The target was a lipoprotein from Natronobacterium.

Target sequence: MSPSTRRTVLVSCATGSLVTGGCMASRSERQDTITLCDVSVHNRQEEPIEAEIRVLEGETIVAETAGEIEPATEDVVDGTETAVFDGLTVPDEDVPSEPGAYHVQMRIAGKEWRELRARDIAPKTEADHVTIDGKIERQQREETKRERRLTLGTVLHSDGCQSV

Starting minibinder: PPEFESDEDVIRWIEKALEDDDNRWEIYDFLEELLKGGQLYIPEDMSEEEYEEYRRLFEKIKKNPELKKEVKEILKKKFR

This is the structural model for those sequences.
Amino acid sequence: MSPSTRRTVLVSCATGSLVTGGCMASRSERQDTITLCDVSVHNRQEEPIEAEIRVLEGETIVAETAGEIEPATEDVVDGTETAVFDGLTVPDEDVPSEPGAYHVQMRIAGKEWRELRARDIAPKTEADHVTIDGKIERQQREETKRERRLTLGTVLHSDGCQSV
Amino acid sequence: PPEFESDEDVIRWIEKALEDDDNRWEIYDFLEELLKGGQLYIPEDMSEEEYEEYRRLFEKIKKNPELKKEVKEILKKKFR
């Protein structure tokens, strides 16, 4: 029994044929766009580090920020001791509120840019509301322990950008 | 993550995954976002098949308060 096949057919048939005459084209275009809820990078290692973030639409930078991120600390959250990671966040007023074919670039200062695009996320997950978050961590296998790695990831929101 | 038949198998798998130096942060991110706000985390290089596997595990933990509590204890133990 394959319930996912039924859902795909319903989406393909219901709305696209009245609007464009090609509901698959409309659906593909929507699957290539996302709404950005938040864009940030967090520092998981022991030294302060400088990072940069860009949000682009096409080739145009629509938001950017840079700054120093403090190392991880510990705090009491909900009565328990937990690690707290400091971060660099694109200000909420600078994050585009409209759905779009965005891509996000992040880097540790002086290093190459890492990138995630809406087309890398939306078709795979069918998500439409996301947070893009980078993690800076020390490479545990290196003898120097000074080598840092930046990994980008996506948090999928299930109910718009509402975070309670 | 494989399909699990019991909560004990989930716990055992999570404990093992968090000890793997190559992948433990990916698993940590997945669990942290689930526990913090009930949100599904996807690393940049996850395949479509891996996404579905994580989605199933996500729903299994989210629906089960006792399993969720045990996962919280594992994270506190391994990342203090």

All structures and binding effects described here were computed, and it would take experiments to confirm them.

The first candidate changed aspartate 29 to serine, tyrosine 41 to serine and glutamate 44 to glutamine. Modelled with the target, it was seemingly a far weaker binder than the starting design. The binder's Asp29 and Glu44 had formed salt bridges with the target's Arg44 and Arg114, respectively, while Tyr41 lay against target Gly153. With both charges and the ring gone, no reliable binding pose emerged, and the mutations' separate effects were unknown.

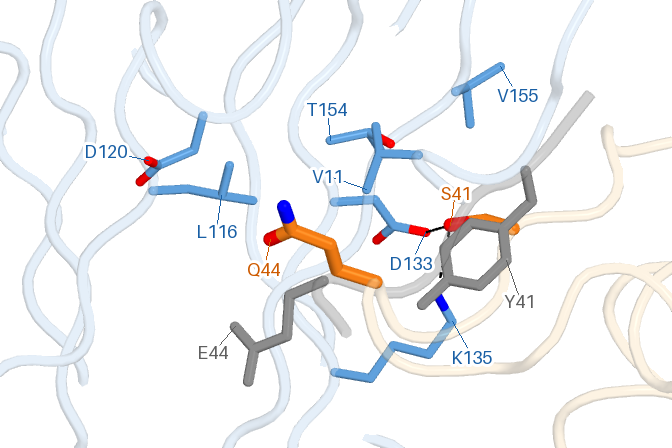
Glutamate 44 to glutamine and tyrosine 41 to serine, with old side chains in gray, new ones in orange and target residues, including Leu116, Asp133 and Lys135, in blue. Only one of the repeated predictions is pictured each time, with dashes for its possible hydrogen bonds; the discussion ignores those that don't recur across predictions.

Versus the starting design, a candidate taking aspartate 22 to glutamine and glutamate 33 to methionine was predicted to be much the weaker binder. Asp22, in a loop, had no lasting contact, while the helical Glu33 rested on the target's Val155. Methionine might seem a natural partner for valine, but this variant could not be placed with confidence.

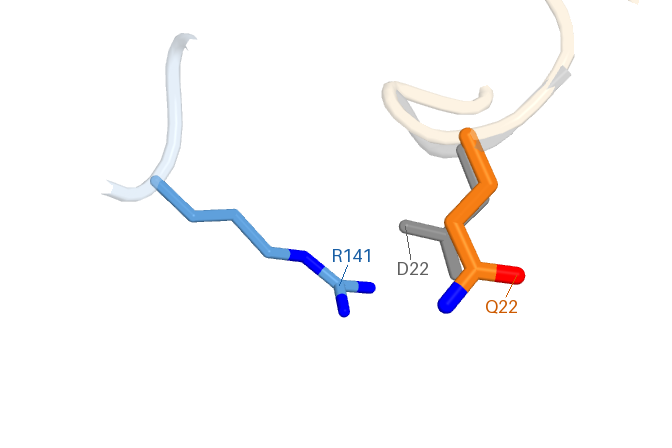
Aspartate 22 to glutamine near the target's Arg141, with the variant overlaid on the earlier pose.

Next came glutamine 39 to asparagine, leucine 40 to glycine and aspartate 45 to glutamate, all in one loop: predicted binding improved. Gln39 had leaned on the target's Val155 and His157, whereas the shorter Asn39 hydrogen-bonded to Ser158 and the backbone of Leu156. Gly40 gave up leucine's packing and backbone bond with target Leu156, and Glu45 only grazed Thr151. Nearby, the binder's Tyr41 settled against target Asp133 and Lys135, perhaps helped by a more flexible loop. All three mutations were carried forward as the working design.

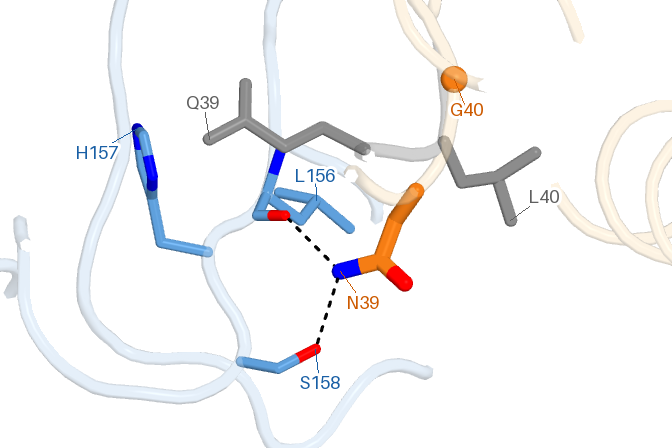
Glutamine 39 to asparagine and leucine 40 to glycine beside target Leu156, His157 and Ser158, with the old binder overlaid on the new pose.

The arginine 80 to tyrosine variant, modelled in complex, seemed no different as a binder. The terminal arginine had only brushed the target around Glu74 and Glu81. Tyrosine packed against Glu74 to no evident benefit, and the working design stayed as it was.

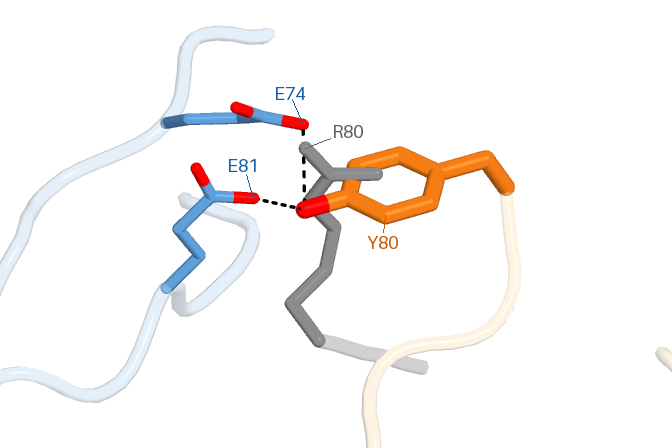
Arginine 80 to tyrosine near target Glu74 and Glu81, with the old binder overlaid on the new pose.

Against the working design, a candidate with proline 2 to asparagine, aspartate 29 to glycine and glutamate 33 to proline was expected to bind far more weakly. Pro2 had no steady partner, but the other mutations removed the salt bridge to the target's Arg44 and the glutamate resting on Val155. Glycine and proline also tend to destabilize helices, so damage to the binder's second helix may explain why no dependable pose was found.

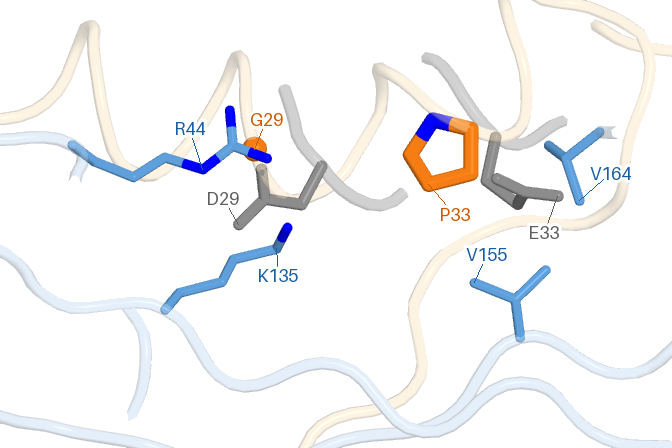
Aspartate 29 to glycine and glutamate 33 to proline, with target Arg44, Lys135 and Val155.

With isoleucine 42 to threonine, predicted binding deteriorated sharply. This loop residue kept its backbone hydrogen bond to the target's Thr154 but stopped packing against Leu156. A smaller, more polar side chain plausibly covered that hydrophobic spot on the target's strand less well.

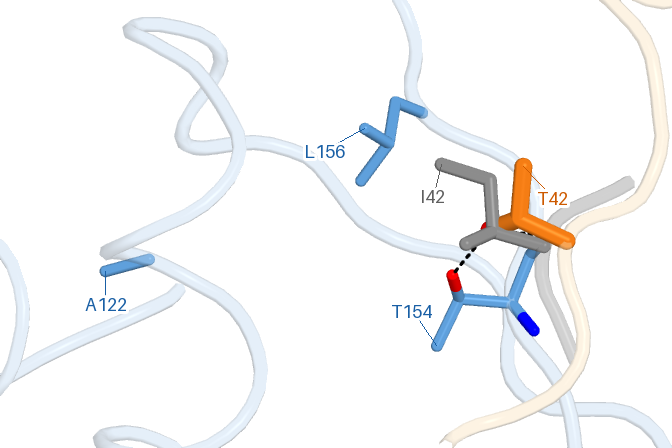
Isoleucine 42 to threonine, with target Ala122, Thr154 and Leu156.

A candidate combining isoleucine 42 to glutamine, glutamate 44 to leucine and arginine 80 to valine seemed, in the model, about level with the working design. Gln42 also kept the backbone bond and lost the Leu156 packing, so that loss was not always costly. Leu44 traded the salt bridge with target Arg114 for packing on Leu116, and Val80 met Thr82. These contacts may have compensated, or glutamine may have been easier to accommodate than threonine. None of the mutations was kept.

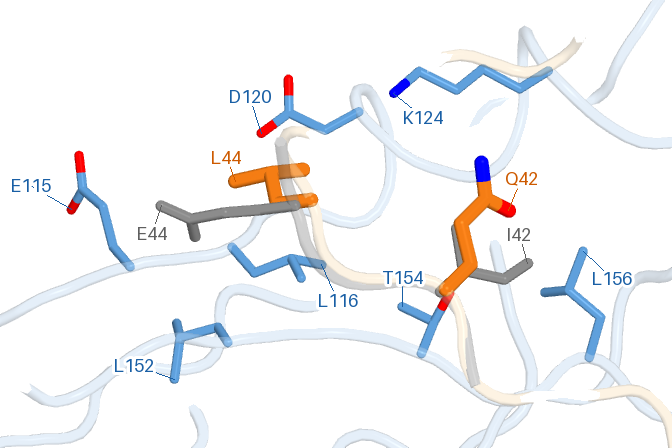
Glutamate 44 to leucine and isoleucine 42 to glutamine, with target Leu116, Leu152, Thr154 and Leu156.

Versus the working design, the glutamate 44 to serine variant was predicted to be the weaker binder. Serine kept the backbone pairing with the target's Leu152 and added hydrogen bonds there and at Lys124, but lost the Arg114 salt bridge and the packing on Leu152. Since leucine had been tolerated without a charge, serine's short reach was a likelier problem than its neutrality.

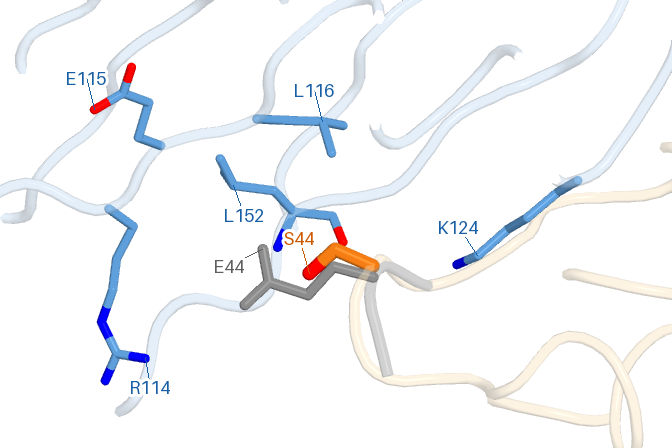
Glutamate 44 to serine, with target Arg114, Lys124 and Leu152.

Changing glutamate 48 to serine left predicted binding steady. In the binder's third helix, glutamate had only skimmed the target's Pro123 and Lys124. Serine hydrogen-bonded to the Pro123 backbone and rested on Lys124, but exposed hydrogen bonds compete with water and often add little. The mutation was not retained.

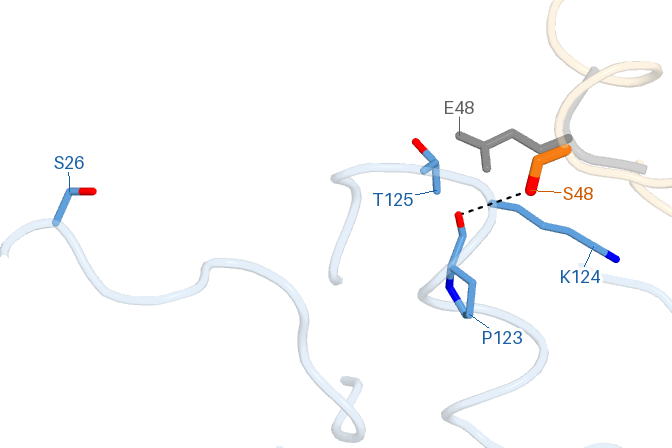
Glutamate 48 to serine, with target Pro123, Lys124 and Thr125.

The glutamate 53 to aspartate variant, modelled with the target, was seemingly a weaker binder. Neither side chain made a persistent contact from this position in the third helix, so the interface offered no explanation.

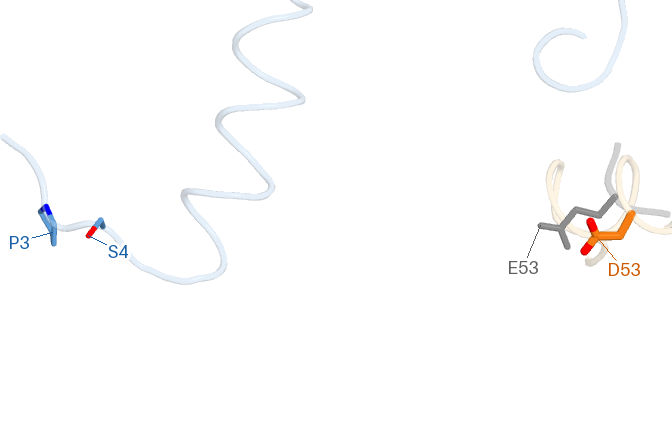
Glutamate 53 to aspartate, with target Pro3 and Ser4.

Compared with the working design, a candidate with glycine 37 to threonine, proline 43 to serine and glutamate 53 to threonine was expected to bind about equally well. Thr37 reached the target's Ser163, Ser43 skimmed Thr151 through Gly153 as proline had, and Thr53 found no steady partner. The binder's Asn39 exchanged its hydrogen bonds for packing on target Val155. The working design was unchanged.

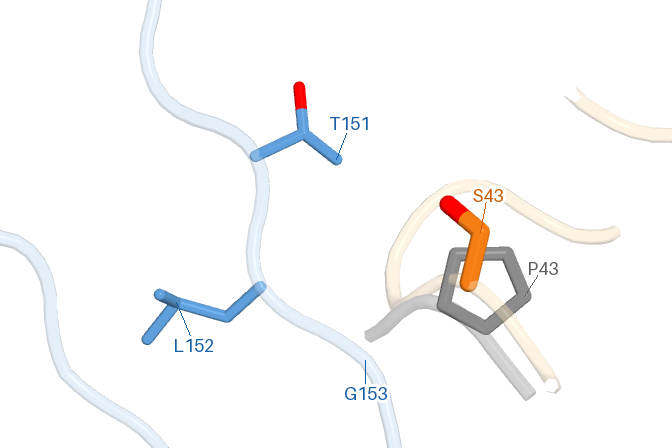
Proline 43 to serine beside target Thr151, Leu152 and Gly153.

With glutamate 44 to lysine, predicted binding held steady despite the reversed charge. Lysine lost the salt bridge to the target's Arg114, but reached Asp120 and the backbone of Glu115 while preserving the backbone pairing with Leu152. This supported the idea that the position needed enough length to find a partner more than a particular charge. Glutamate stayed in place.

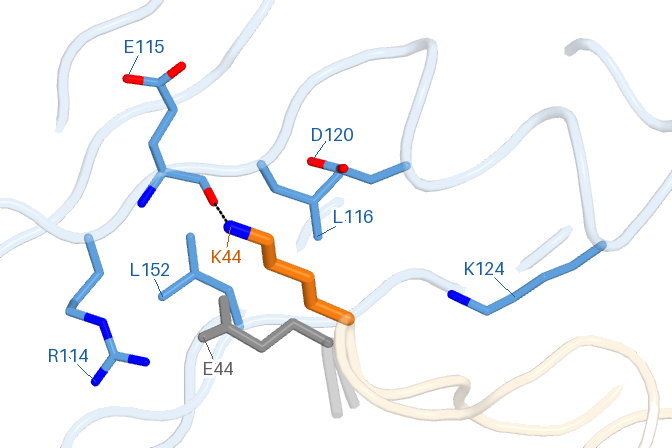
Glutamate 44 to lysine, with target Arg114, Glu115, Asp120 and Leu152.

The tyrosine 28 to arginine variant, modelled in complex, was seemingly a stronger binder. In the working design, this tyrosine on the second helix had no steady contact. Arginine formed a salt bridge with the target's Glu137, which apparently outweighed its proximity to the positive target Arg44. The pose also shifted, pairing binder Glu26 with target Arg6 and moving binder Trp25 onto Gln139, so the gain may not have been purely local. Arg28 joined the working design.

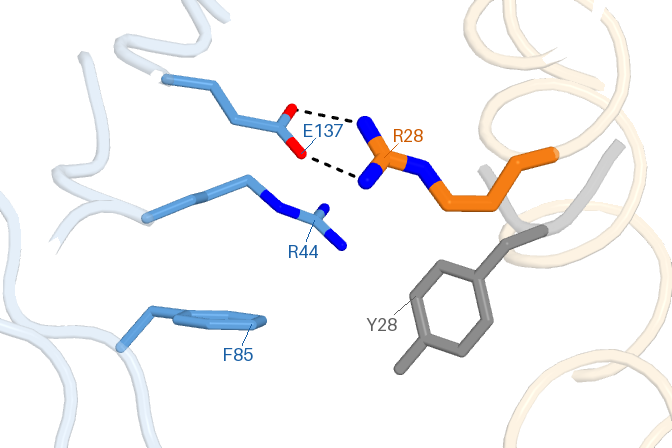
Tyrosine 28 to arginine, with target Arg44, Phe85 and Glu137.

Versus this new working design, a candidate with asparagine 39 to leucine, glutamate 48 to tyrosine and glutamate 50 to methionine was predicted to be far weaker. Leucine could not make Asn39's side-chain hydrogen bonds, methionine could not replace Glu50's salt bridges to the target's Arg6 and Arg7, and tyrosine added bulk where Glu48 had met Lys124. No convincing pose emerged, and no single mutation could be blamed.

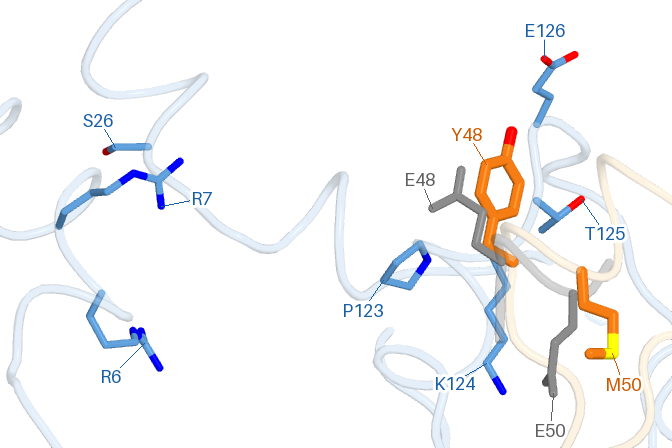
Glutamate 48 to tyrosine and glutamate 50 to methionine, with target Arg6, Arg7 and Lys124.

Next were glutamate 45 to aspartate and tyrosine 51 to tryptophan: predicted binding deteriorated. Asp45 barely reached the target's Arg114. Trp51 kept tyrosine's packing on Leu156 and added packing and a hydrogen bond at Lys124. However, the pose shifted, and the binder's Asn39 and Tyr41 lost their bonds to the backbones of target Leu156 and Asp133. The larger ring may have nudged the loop out of position.

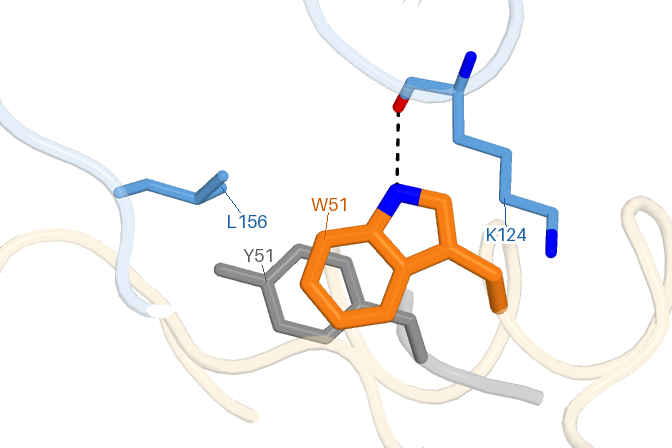
Tyrosine 51 to tryptophan, with target Lys124 and Leu156.

A candidate with proline 1 to glycine and tryptophan 25 to asparagine, modelled with the target, appeared to be a stronger binder. Neither residue at position 1 made a steady contact. Trp25 had lain against the target's Gln139, whereas Asn25 hydrogen-bonded to Glu137, already the partner of binder Arg28. A small amide may have suited this polar patch better, though the mutations were not tested separately. The pose shifted too, bringing binder Lys76 onto target Thr80. Both mutations were carried forward.

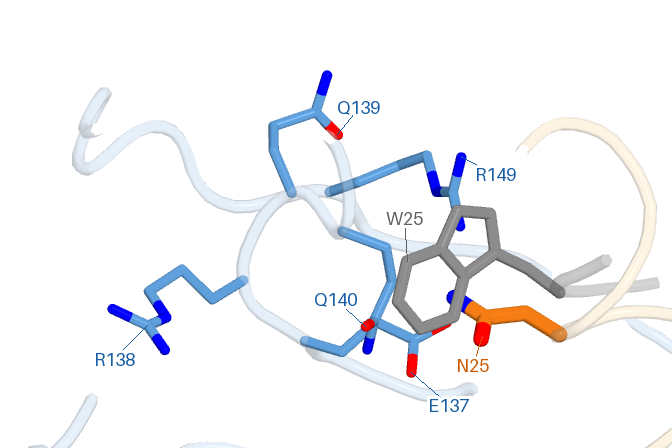
Tryptophan 25 to asparagine, with target Glu137, Arg138 and Gln139.

Against that working design, proline 43 to serine on its own was expected to give a far weaker binder. Either residue made only glancing contact, but with serine the binder's Tyr41 left target Asp133, and Asn39 lost its bond to the Leu156 backbone. Proline's rigidity may have held the loop in shape. The same mutation had been tolerated alongside others in an earlier design, so its cost seemed to depend on context.

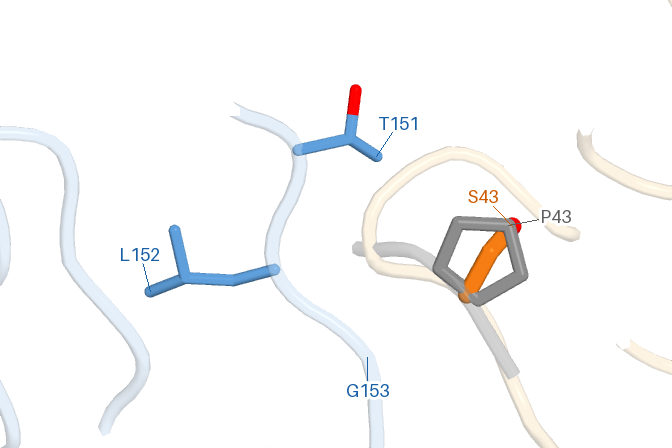
Proline 43 to serine, with target Thr151, Leu152 and Gly153.

With glycine 37 to threonine alone, predicted binding held steady. Threonine grazed the target's Ser163, where glycine had made no lasting contact. The binder's Asn39 switched its hydrogen bonding to target His157, and Tyr41 lost its bond to Asp133. The changes apparently balanced out, and glycine stayed.

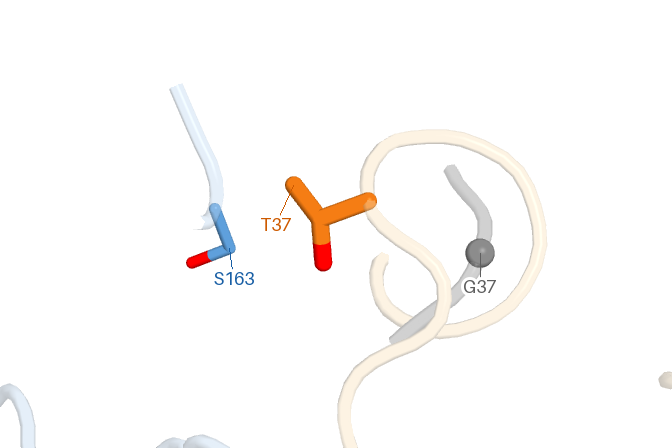
Glycine 37 to threonine near target Ser163.

The best design overall therefore carried Gly1, Asn25, Arg28, Asn39, Gly40 and Glu45. It was predicted to bind far better than the starting design, with a confidently modelled interface.

Final sequence: GPEFESDEDVIRWIEKALEDDDNRNEIRDFLEELLKGGNGYIPEEMSEEEYEEYRRLFEKIKKNPELKKEVKEILKKKFR

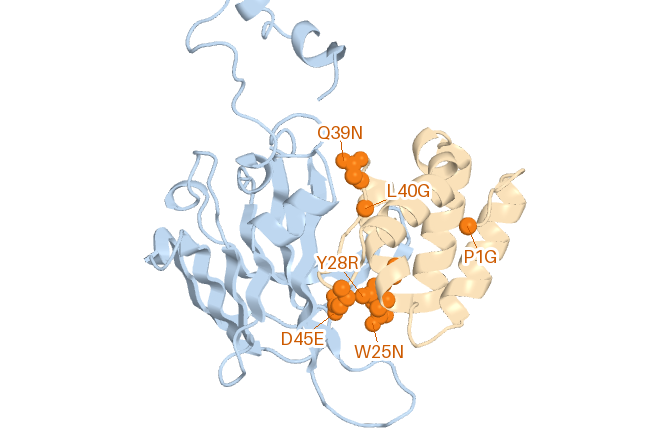
The final complex, with the target in pale blue, the binder in pale orange and side chains that differ from the start as orange spheres.

The predictions favored a binder that laid a loop along the target's strand from Leu152 to Leu156, with backbone hydrogen bonds from binder positions 42 and 44. Along that loop, they favored a small amide at 39 with glycine beside it, tyrosine at 41 against target Asp133 and Lys135, hydrophobic isoleucine at 42 against Leu156, and proline at 43. Position 44 accepted longer side chains of either charge or, in combination, none. Binder Tyr51 added further cover for target Leu156.

On the binder's second helix, the predictions favored polar partners: Asn25 and Arg28 for the target's Glu137, and Glu32 for its Arg44, with Asp22 in the preceding loop pairing with target Arg141. They argued against threonine at 42, serine at 43 or 44, and aspartate at 53. More tentatively, because the mutations came in groups, they disfavored tryptophan at 51, helix breakers at 29 and 33, and replacing several polar contacts with hydrophobic residues at once.